The binder, an antibody Fv, covered a surface of the Glu S.griseus protease inhibitor from Momordica charantia where a short, uncharged loop and a helix lay beside a charged turn and its neighboring strands.

Target: SQCQGKRSWPQLVGSTGAAAKAVIERENPRVRAVIVRVGSPVTADFRCDRVRVWVTERGIVARPPAIG

Starting design: VH: QVQLVQSGAEVKKPGASVKVSCKGSGYTYTIYVDHWVRQAPGQRLEWIGEIISSSGNTKYNQKFKGRVTLTVDISASTAYMELSSLRSEDTAVYYCARIILRDDSGKDEDIWGQGTLVTVSS VL: DVVMTQSPLSLPVTPGEPASISCRSSQSLLDDDGINYLNWYLQKPGQSPQLLIYGASKRYSGVPDRFSGSGSGTDFTLKISRVEAEDVGVYYCMQEMHPPYTFGQGTKVEIK

Co-folded model of the target and the binder:
């Protein structure tokens, strides 16, 4: 199925995970932002209502967040 | 051998501007956050602002808003801080601090330049 | 602005003895995902600051295990289990959650 609304937030690289989560959920109210540490195991599924926010150990967004 | 090298000491008169450079070497990563921090004689460290290399987005300490401009030249691995309308209380050592974002390991690299003394005197 | 308060501001120590530095934040530094945005830095005499601890408790690469951090929310502690001569300098806590990011006053550790 087709995901709805804004799908990616490359401008959030370098923000704290908390700040990124707030922006993502405000700009697309259909998604939840999920903070994930780089290197953590995650499920291989795809979800239109989820944005994984990959953060460094210091809590800084290291990858462009996107729906998946 | 990863390092940040800042431009040399400056002596300025009140009302002038100063531009401090901060050049990185010894690494190939292009996504980083540069913080600028200063330390007046005998005082605590004071955050000036930050710039994100990939977007050019800045955040400034309101104390300096209107007088400070941060820029980055990714191809030269160099960040710049320009401070205008200098006052005697701006006399301080100015540091750049670069956080290199590692999306492979998640272990950021935190690197400080050697500092640049800016003296503002009449 | 978030106020960071360190105690003590001066800490003379005998080599081999432990040292403890307190840092208190006027606002919580703990986010909803359990990350504390609190760093500890050491500025040795004549040098730029260097990161020791991030996330309140995680040692930065290359930092000896005699350094440890603890605490959450508003109250944080840096401990040095056995102070060595190379540990002298000024220790700063710094919050990285609420712009403008702010530092504590510094704690000067020196050999007595």
């Amino acid at each position: 199925s087709q995901c709805q609304g804004k799908r990616s937030w490359p401008q959030l690289v370098g923000s704290t995970g908390a700040a990124a989560k707030a922006v993502i959920e405000r700009e697309n109210p259909r998604v939840r932002a999920v903070i994930v540490r780089v290197g953590s195991p995650v499920t291989a599924d795809f979800r239109c209502d989820r944005v994984r926010v990959w953060v460094t150990e210091r809590g800084i967004v290291a990858r462009p967040p996107a729906i998946g | 051998q990863v390092q940040l090298v800042q431009s040399g000491a400056e002596v300025k008169k009140p009302g002038a501007s100063v531009k401090v450079s901060c050049k990185g070497s010894g690494y190939t990563y292009t996504i980083y956050v540069d913080h600028w921090v200063r330390q007046a004689p005998g005082q605590r460290l004071e955050w000036i602002g930050e710039i994100i290399s990939s977007s050019g987005n800045t955040k400034y300490n309101q104390k300096f808003k209107g007088r400070v401009t941060l820029t980055v030249d990714i191809s030269a691995s160099t960040a710049y801080m320009e401070l205008s309308s200098l006052r005697s209380e701006d006399t301080a050592v100015y540091y750049c601090a670069r956080i290199i974002l590692r999306d492979d390991s998640g272990k950021d690299e935190d690197i400080w330049g050697q500092g640049t003394l800016v003296t503002v005197s009449s | 602005d978030v106020v960071m308060t360190q105690s003590p501001l001066s800490l003379p120590v005998t080599p081999g003895e432990p040292a403890s530095i307190s840092c208190r934040s006027s606002q919580s530094l703990l986010d909803d995902d359990g990350i504390n945005y609190l760093n500890w830095y050491l500025q040795k005499p004549g040098q730029s600051p260097q990161l020791l601890i991030y996330g309140a408790s995680k040692r930065y690469s290359g930092v000896p295990d005699r350094f440890s951090g603890s605490g959450s929310g508003t109250d944080f502690t840096l401990k040095i289990s056995r102070v060595e001569a190379e540990d002298v300098g000024v220790y700063y806590c710094m919050q990285e959650m609420h712009p403008p990011y702010t530092f504590g006053q510094g704690t000067k550790v020196e050999i007595k």

Antibody residues are marked HC (heavy chain) or LC (light chain) and numbered sequentially along each chain; unmarked residues belong to the target. All structures and outcomes here were computed, and none was measured experimentally.

## Step 1

Looked at HC R102S/D108E with LC D33A today. HC Arg102 had grazed Val38 and Thr56, HC Asp108 had hydrogen-bonded to Thr56, and LC Asp33 had rested against Ile35. Predicted call: binding about the same, so the starting design remained the working design.

The longer HC Glu108 kept the hydrogen bond and reached Arg58, LC Ala33 still met Ile35, and HC Ser102 made no lasting contact. Gains near Gln11 and Val13 may have offset lost bonds to Glu57 and Arg63.

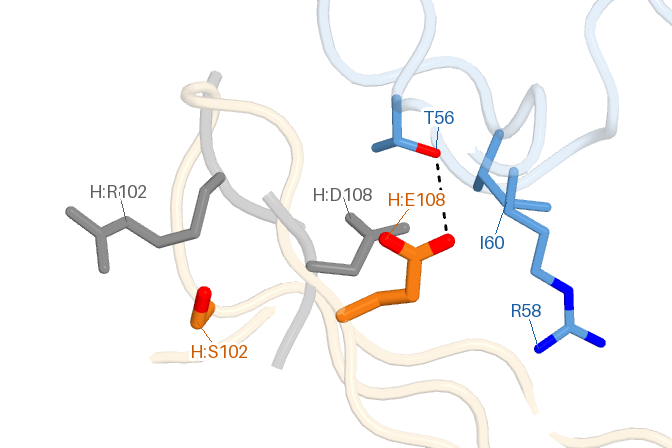
HC R102S/D108E near Thr56, Arg58 and Ile60, with old side chains gray, new ones orange and target residues blue. Only one of the repeated predictions is pictured each time, with dashes for its possible hydrogen bonds; the description keeps to bonds found in a majority of the models.

## Step 2

HC D108E/D110E with LC G34D lengthened the acids bonded to Thr56 and Arg58, respectively, and replaced a glycine with no stable contact. The set was expected to leave binding as it was and was not kept.

Both glutamates preserved those bonds, while LC Asp34 only brushed Arg37. Apparently either acid length could serve here.

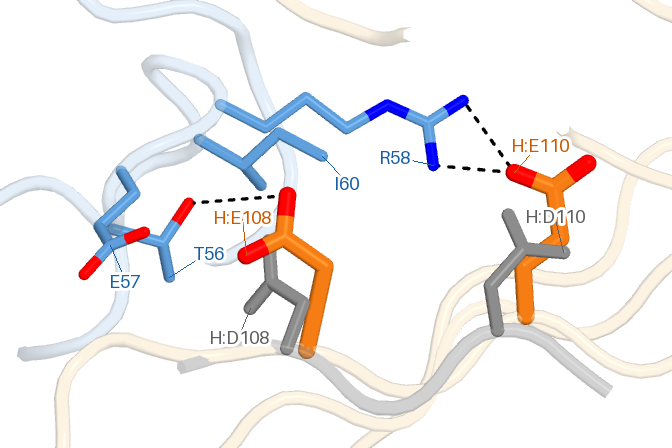
HC D108E/D110E beside Thr56, Glu57, Arg58 and Ile60.

## Step 3

HC D108E with LC D33A/P99I changed the aspartates on Thr56 and Ile35 again, plus a proline with no regular partner. Predicted binding went up, and this became the working design.

Contacts changed much as in step 1, with an added hydrogen bond from HC Lys59 to Ser15. LC Ile99 did not engage the target, so the contacts gave no clear explanation.

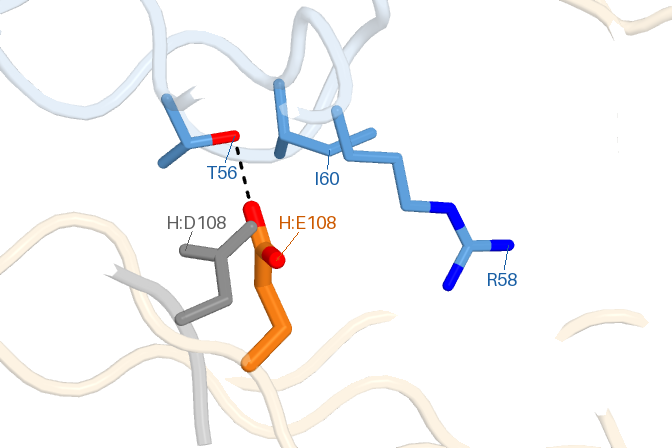
HC D108E with Thr56, Arg58 and Ile60.

## Step 4

Looked next at HC G106N/D110Q with LC E96Y. HC Gly106 had skimmed Thr56 and Glu57, and both acids had formed salt bridges with Arg58. Predicted call: greatly reduced binding, and the set was dropped.

HC Asn106 met Val38, and LC Tyr96 hydrogen-bonded to the Arg58 backbone. Both original salt bridges disappeared, probably costing more than a new one from HC Glu108 repaid.

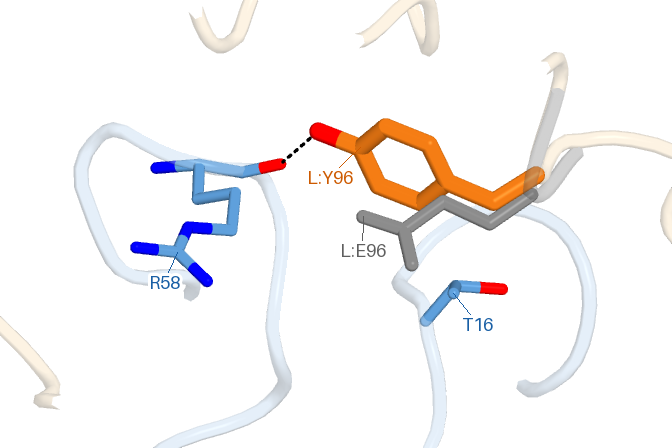
LC E96Y beside Thr16 and Arg58.

## Step 5

Before HC I52S/D110E with LC G34D/Y54G, HC Ile52 had covered Val13 and Gly14, and HC Asp110 had paired with Arg58. The LC Gly34 backbone had bonded to Arg37, and LC Tyr54 had lain against Glu57 and Arg58. The mutations were expected to improve binding and were carried forward.

HC Glu110 kept the salt bridge, while the other three positions largely let go. LC Tyr37 gained Gly17 and LC Lys58 gained Glu57, so removing bulk may have let neighbors settle closer.

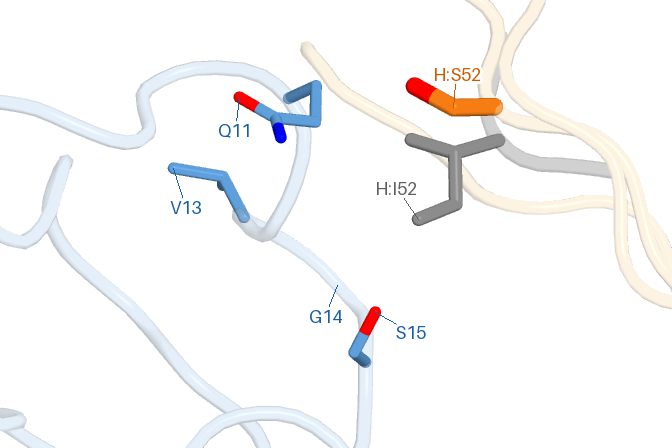
HC I52S near Gln11, Val13, Gly14 and Ser15.

## Step 6

HC S54E/S105T with LC G54Y altered lightly engaged positions: HC Ser54 had no lasting partner, HC Ser105 had brushed Val38, and LC Gly54 had brushed Arg58. Modelled binding probably went down, and the working design stood.

Neither new HC residue held the target. LC Tyr54 hydrogen-bonded to Glu57, but LC Tyr37 lost Gly17, hinting that the restored ring disturbed the nearby fit.

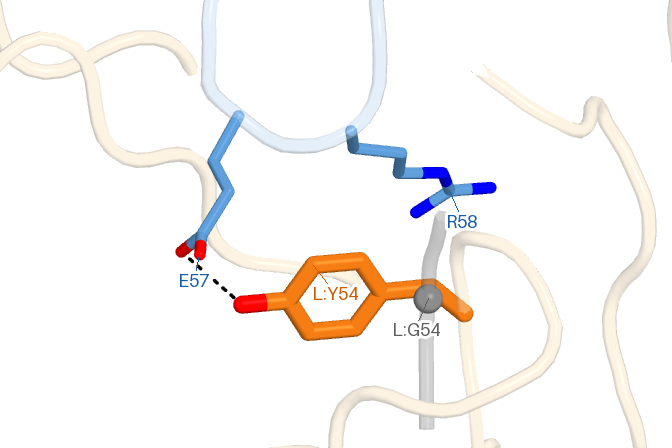
LC G54Y beside Glu57 and Arg58.

## Step 7

Looked at HC K107H with LC A33Y/E96D. HC Lys107 had grazed Thr56, LC Ala33 had touched Ile35, and LC Glu96 had held Thr16 and Arg58. Predicted call: probably reduced binding, so nothing was kept.

LC Tyr33 spread onto Lys21 and Val34, and the other two retained their partners. HC Glu108 lost Ile60, but the contacts did not clearly account for a decline.

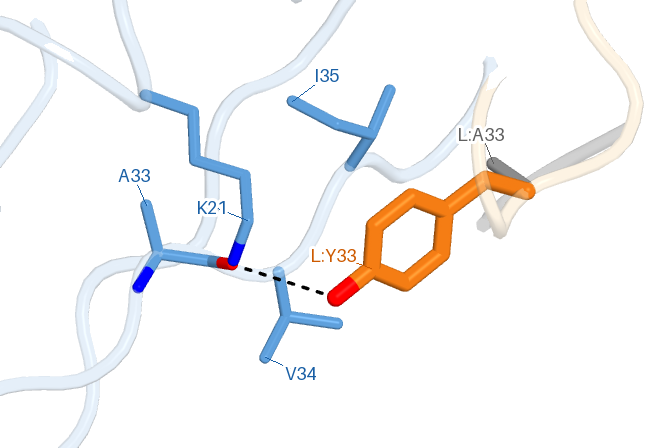
LC A33Y among target Lys21, Ala33, Val34 and Ile35.

## Step 8

HC S52I/G106S/E108D replaced a serine grazing Gln11 and Val13, a glycine grazing Val38, Thr56 and Glu57, and the glutamate spanning Thr56, Arg58 and Ile60. It was expected to leave binding roughly unchanged and was not adopted.

HC Ile52 regained Gly14, HC Ser106 made a backbone hydrogen bond with Glu57, and HC Asp108 formed a salt bridge with Arg58. Losses at Gln11, Ser15 and Gly17 may have cancelled these gains.

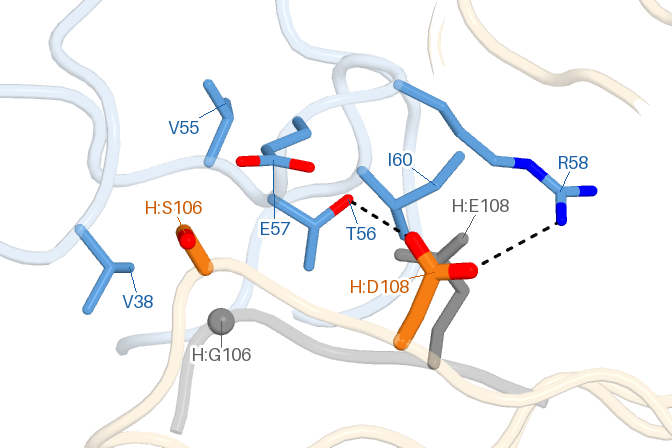
HC G106S/E108D near Val38, Thr56, Glu57, Arg58 and Ile60.

## Step 9

Before HC I31L/L101I with LC G54Y, HC Leu101 had leaned on Ile60, while HC Ile31 and LC Gly54 had just reached Val13 and Arg58, respectively. Predicted binding went down, and the set was discarded.

Both new HC side chains met Val13, and LC Tyr54 again bonded to Glu57. LC Tyr37 lost Gly17 as in step 6, adding to the suspicion against the restored ring without isolating it.

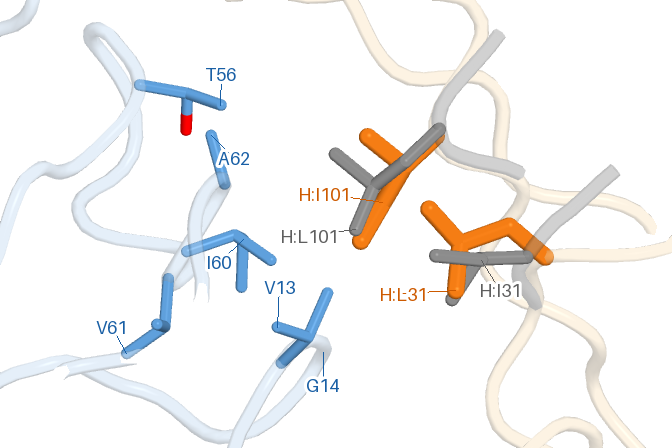
HC I31L/L101I near Val13, Gly14, Ile60 and Ala62.

## Step 10

Looked at HC Y29F/K59T/E109F. Of the old residues, only HC Lys59 had a consistent contact, its hydrogen bond to Ser15. Predicted call: enhanced binding, making this the working design.

That bond vanished, and none of the new residues engaged the target. The contacts left the gain unexplained, though altered loop support or charge balance was possible.

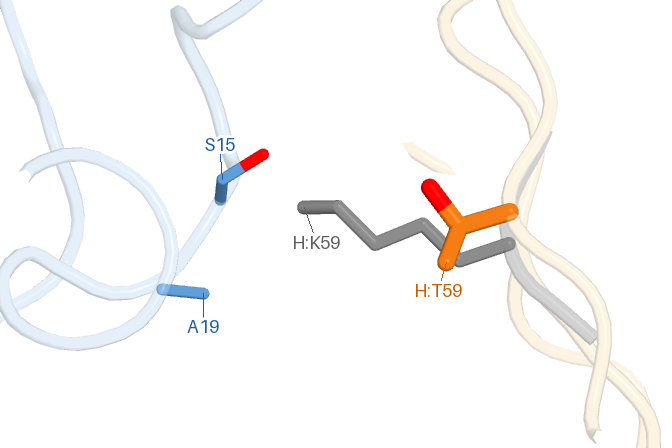
HC K59T near Ser15 and Ala19.

## Step 11

Next came HC L101F/G106L/K107L with LC I35Y. HC Leu101 had contacted Val13 and Ala62, HC Gly106 and HC Lys107 had skimmed the Thr56 area, and LC Ile35 had lain on Arg37 and Gly59. The set was expected to weaken binding sharply and was dropped.

HC Phe101, HC Leu106 and LC Tyr35 all found new contacts, but HC Leu107 held none and HC Ile99 lost Ile60. HC Glu108 also stopped packing against Thr56, suggesting that added bulk disrupted the loop's fit.

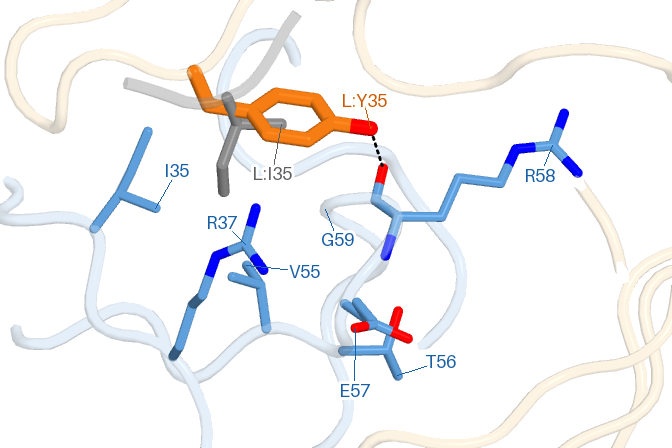
LC I35Y near target Ile35, Arg37, Arg58 and Gly59.

## Step 12

HC V33L/G106F with LC N39D changed a valine resting on Gly14, the same glycine, and an asparagine grazing Arg58. Computed binding fell steeply, leaving the working design in place.

LC Asp39 gained a salt bridge to Arg58 and HC Phe106 met Val38, but HC Leu33 made only glancing contacts. The same packing on Ile60 and Thr56 was lost as in step 11, plausibly through crowding at HC 106.

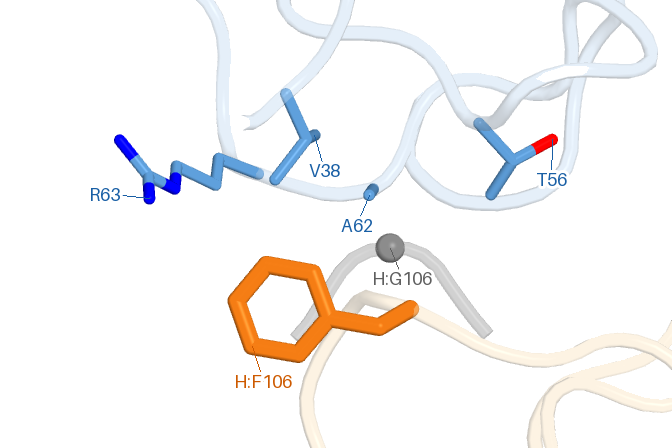
HC G106F near Val38, Thr56, Ala62 and Arg63.

## Step 13

Looked at HC R102I/S105P/E108D. HC Arg102 had no stable partner, HC Ser105 had brushed Val38, and HC Glu108 had spanned Thr56, Arg58 and Ile60. Predicted call: reduced binding, and the set was not kept.

HC Ile102 stayed unengaged, HC Pro105 met Val38, and HC Asp108 paired with Arg58 but missed Ile60. LC bonds to Arg37 and Glu57 were lost. Since HC Asp108 had been tolerated in step 8, loop stiffening by proline or removal of the arginine may have mattered.

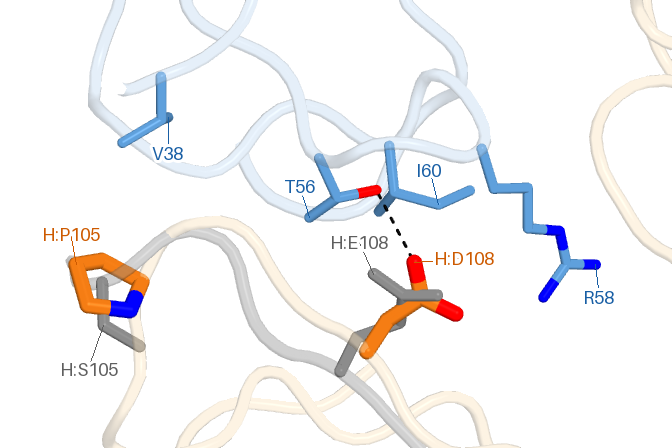
HC S105P/E108D near Val38, Thr56, Arg58 and Ile60.

## Step 14

HC G106L with LC A33Y/I35Y/M97K replaced the glycine near Thr56 and LC residues lying on the target's Ile35, Arg37, Gly59 and Ala18. It was expected to weaken binding greatly and was discarded.

The antibody shifted on the target. HC Leu106 met Val38 and Thr56, LC Tyr33 moved to Val36, Ser40 and Val42, LC Tyr35 kept only Arg37, and LC Lys97 lost Ala18. The combined bulk and charge probably suited the earlier pose poorly.

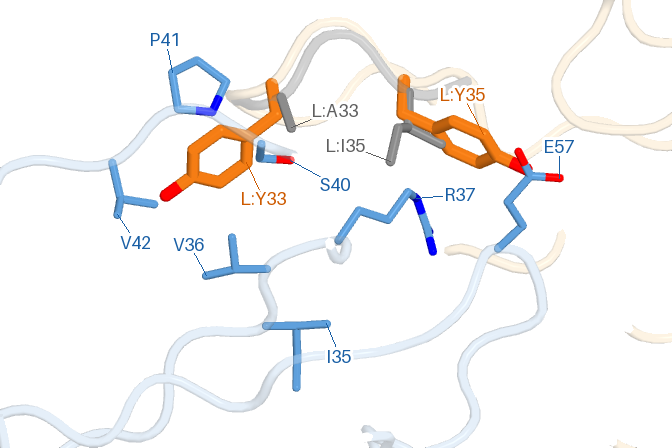
LC A33Y/I35Y near target Ile35, Val36, Arg37, Ser40 and Val42, with the old binder laid onto the new pose.

## What the predictions favored

The best design came from step 10 and carried HC Y29F/I52S/K59T/D108E/E109F/D110E and LC D33A/G34D/Y54G/P99I. It was predicted to bind far better than the start, with a confidently modelled interface.

Final design: VH: QVQLVQSGAEVKKPGASVKVSCKGSGYTFTIYVDHWVRQAPGQRLEWIGEISSSSGNTTYNQKFKGRVTLTVDISASTAYMELSSLRSEDTAVYYCARIILRDDSGKEFEIWGQGTLVTVSS VL: DVVMTQSPLSLPVTPGEPASISCRSSQSLLDDADINYLNWYLQKPGQSPQLLIGGASKRYSGVPDRFSGSGSGTDFTLKISRVEAEDVGVYYCMQEMHIPYTFGQGTKVEIK

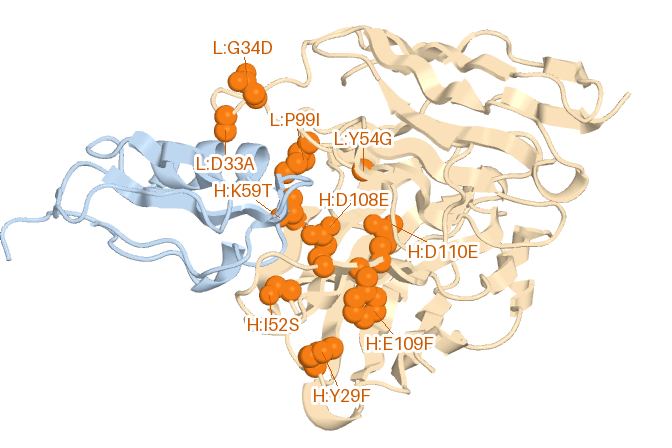
The final complex, with the target pale blue, the binder pale orange and side chains that differ from the start as orange spheres.

The predictions favored acids around Arg58: HC Glu110 and LC Glu96 supplied salt bridges, while HC Glu108 hydrogen-bonded to Thr56 and reached Ile60. Nearby, LC Lys58 paired with Glu57, and LC Tyr37 covered Thr16 through Ala18. Modest nonpolar side chains did much of the remaining packing: HC Val33 on Gly14, HC Ile99 on Ile60, HC Leu101 on Val13 and Ala62, LC Ala33 on Ile35, LC Ile35 on Arg37 and Gly59, and LC Met97 on Ala18.

Because mutations came in groups, individual preferences remained inferences. The predictions favored keeping HC 106 and LC 54 small. They went against removing both acids that paired with Arg58, and against tyrosine at LC 33 or LC 35, even where it added contacts.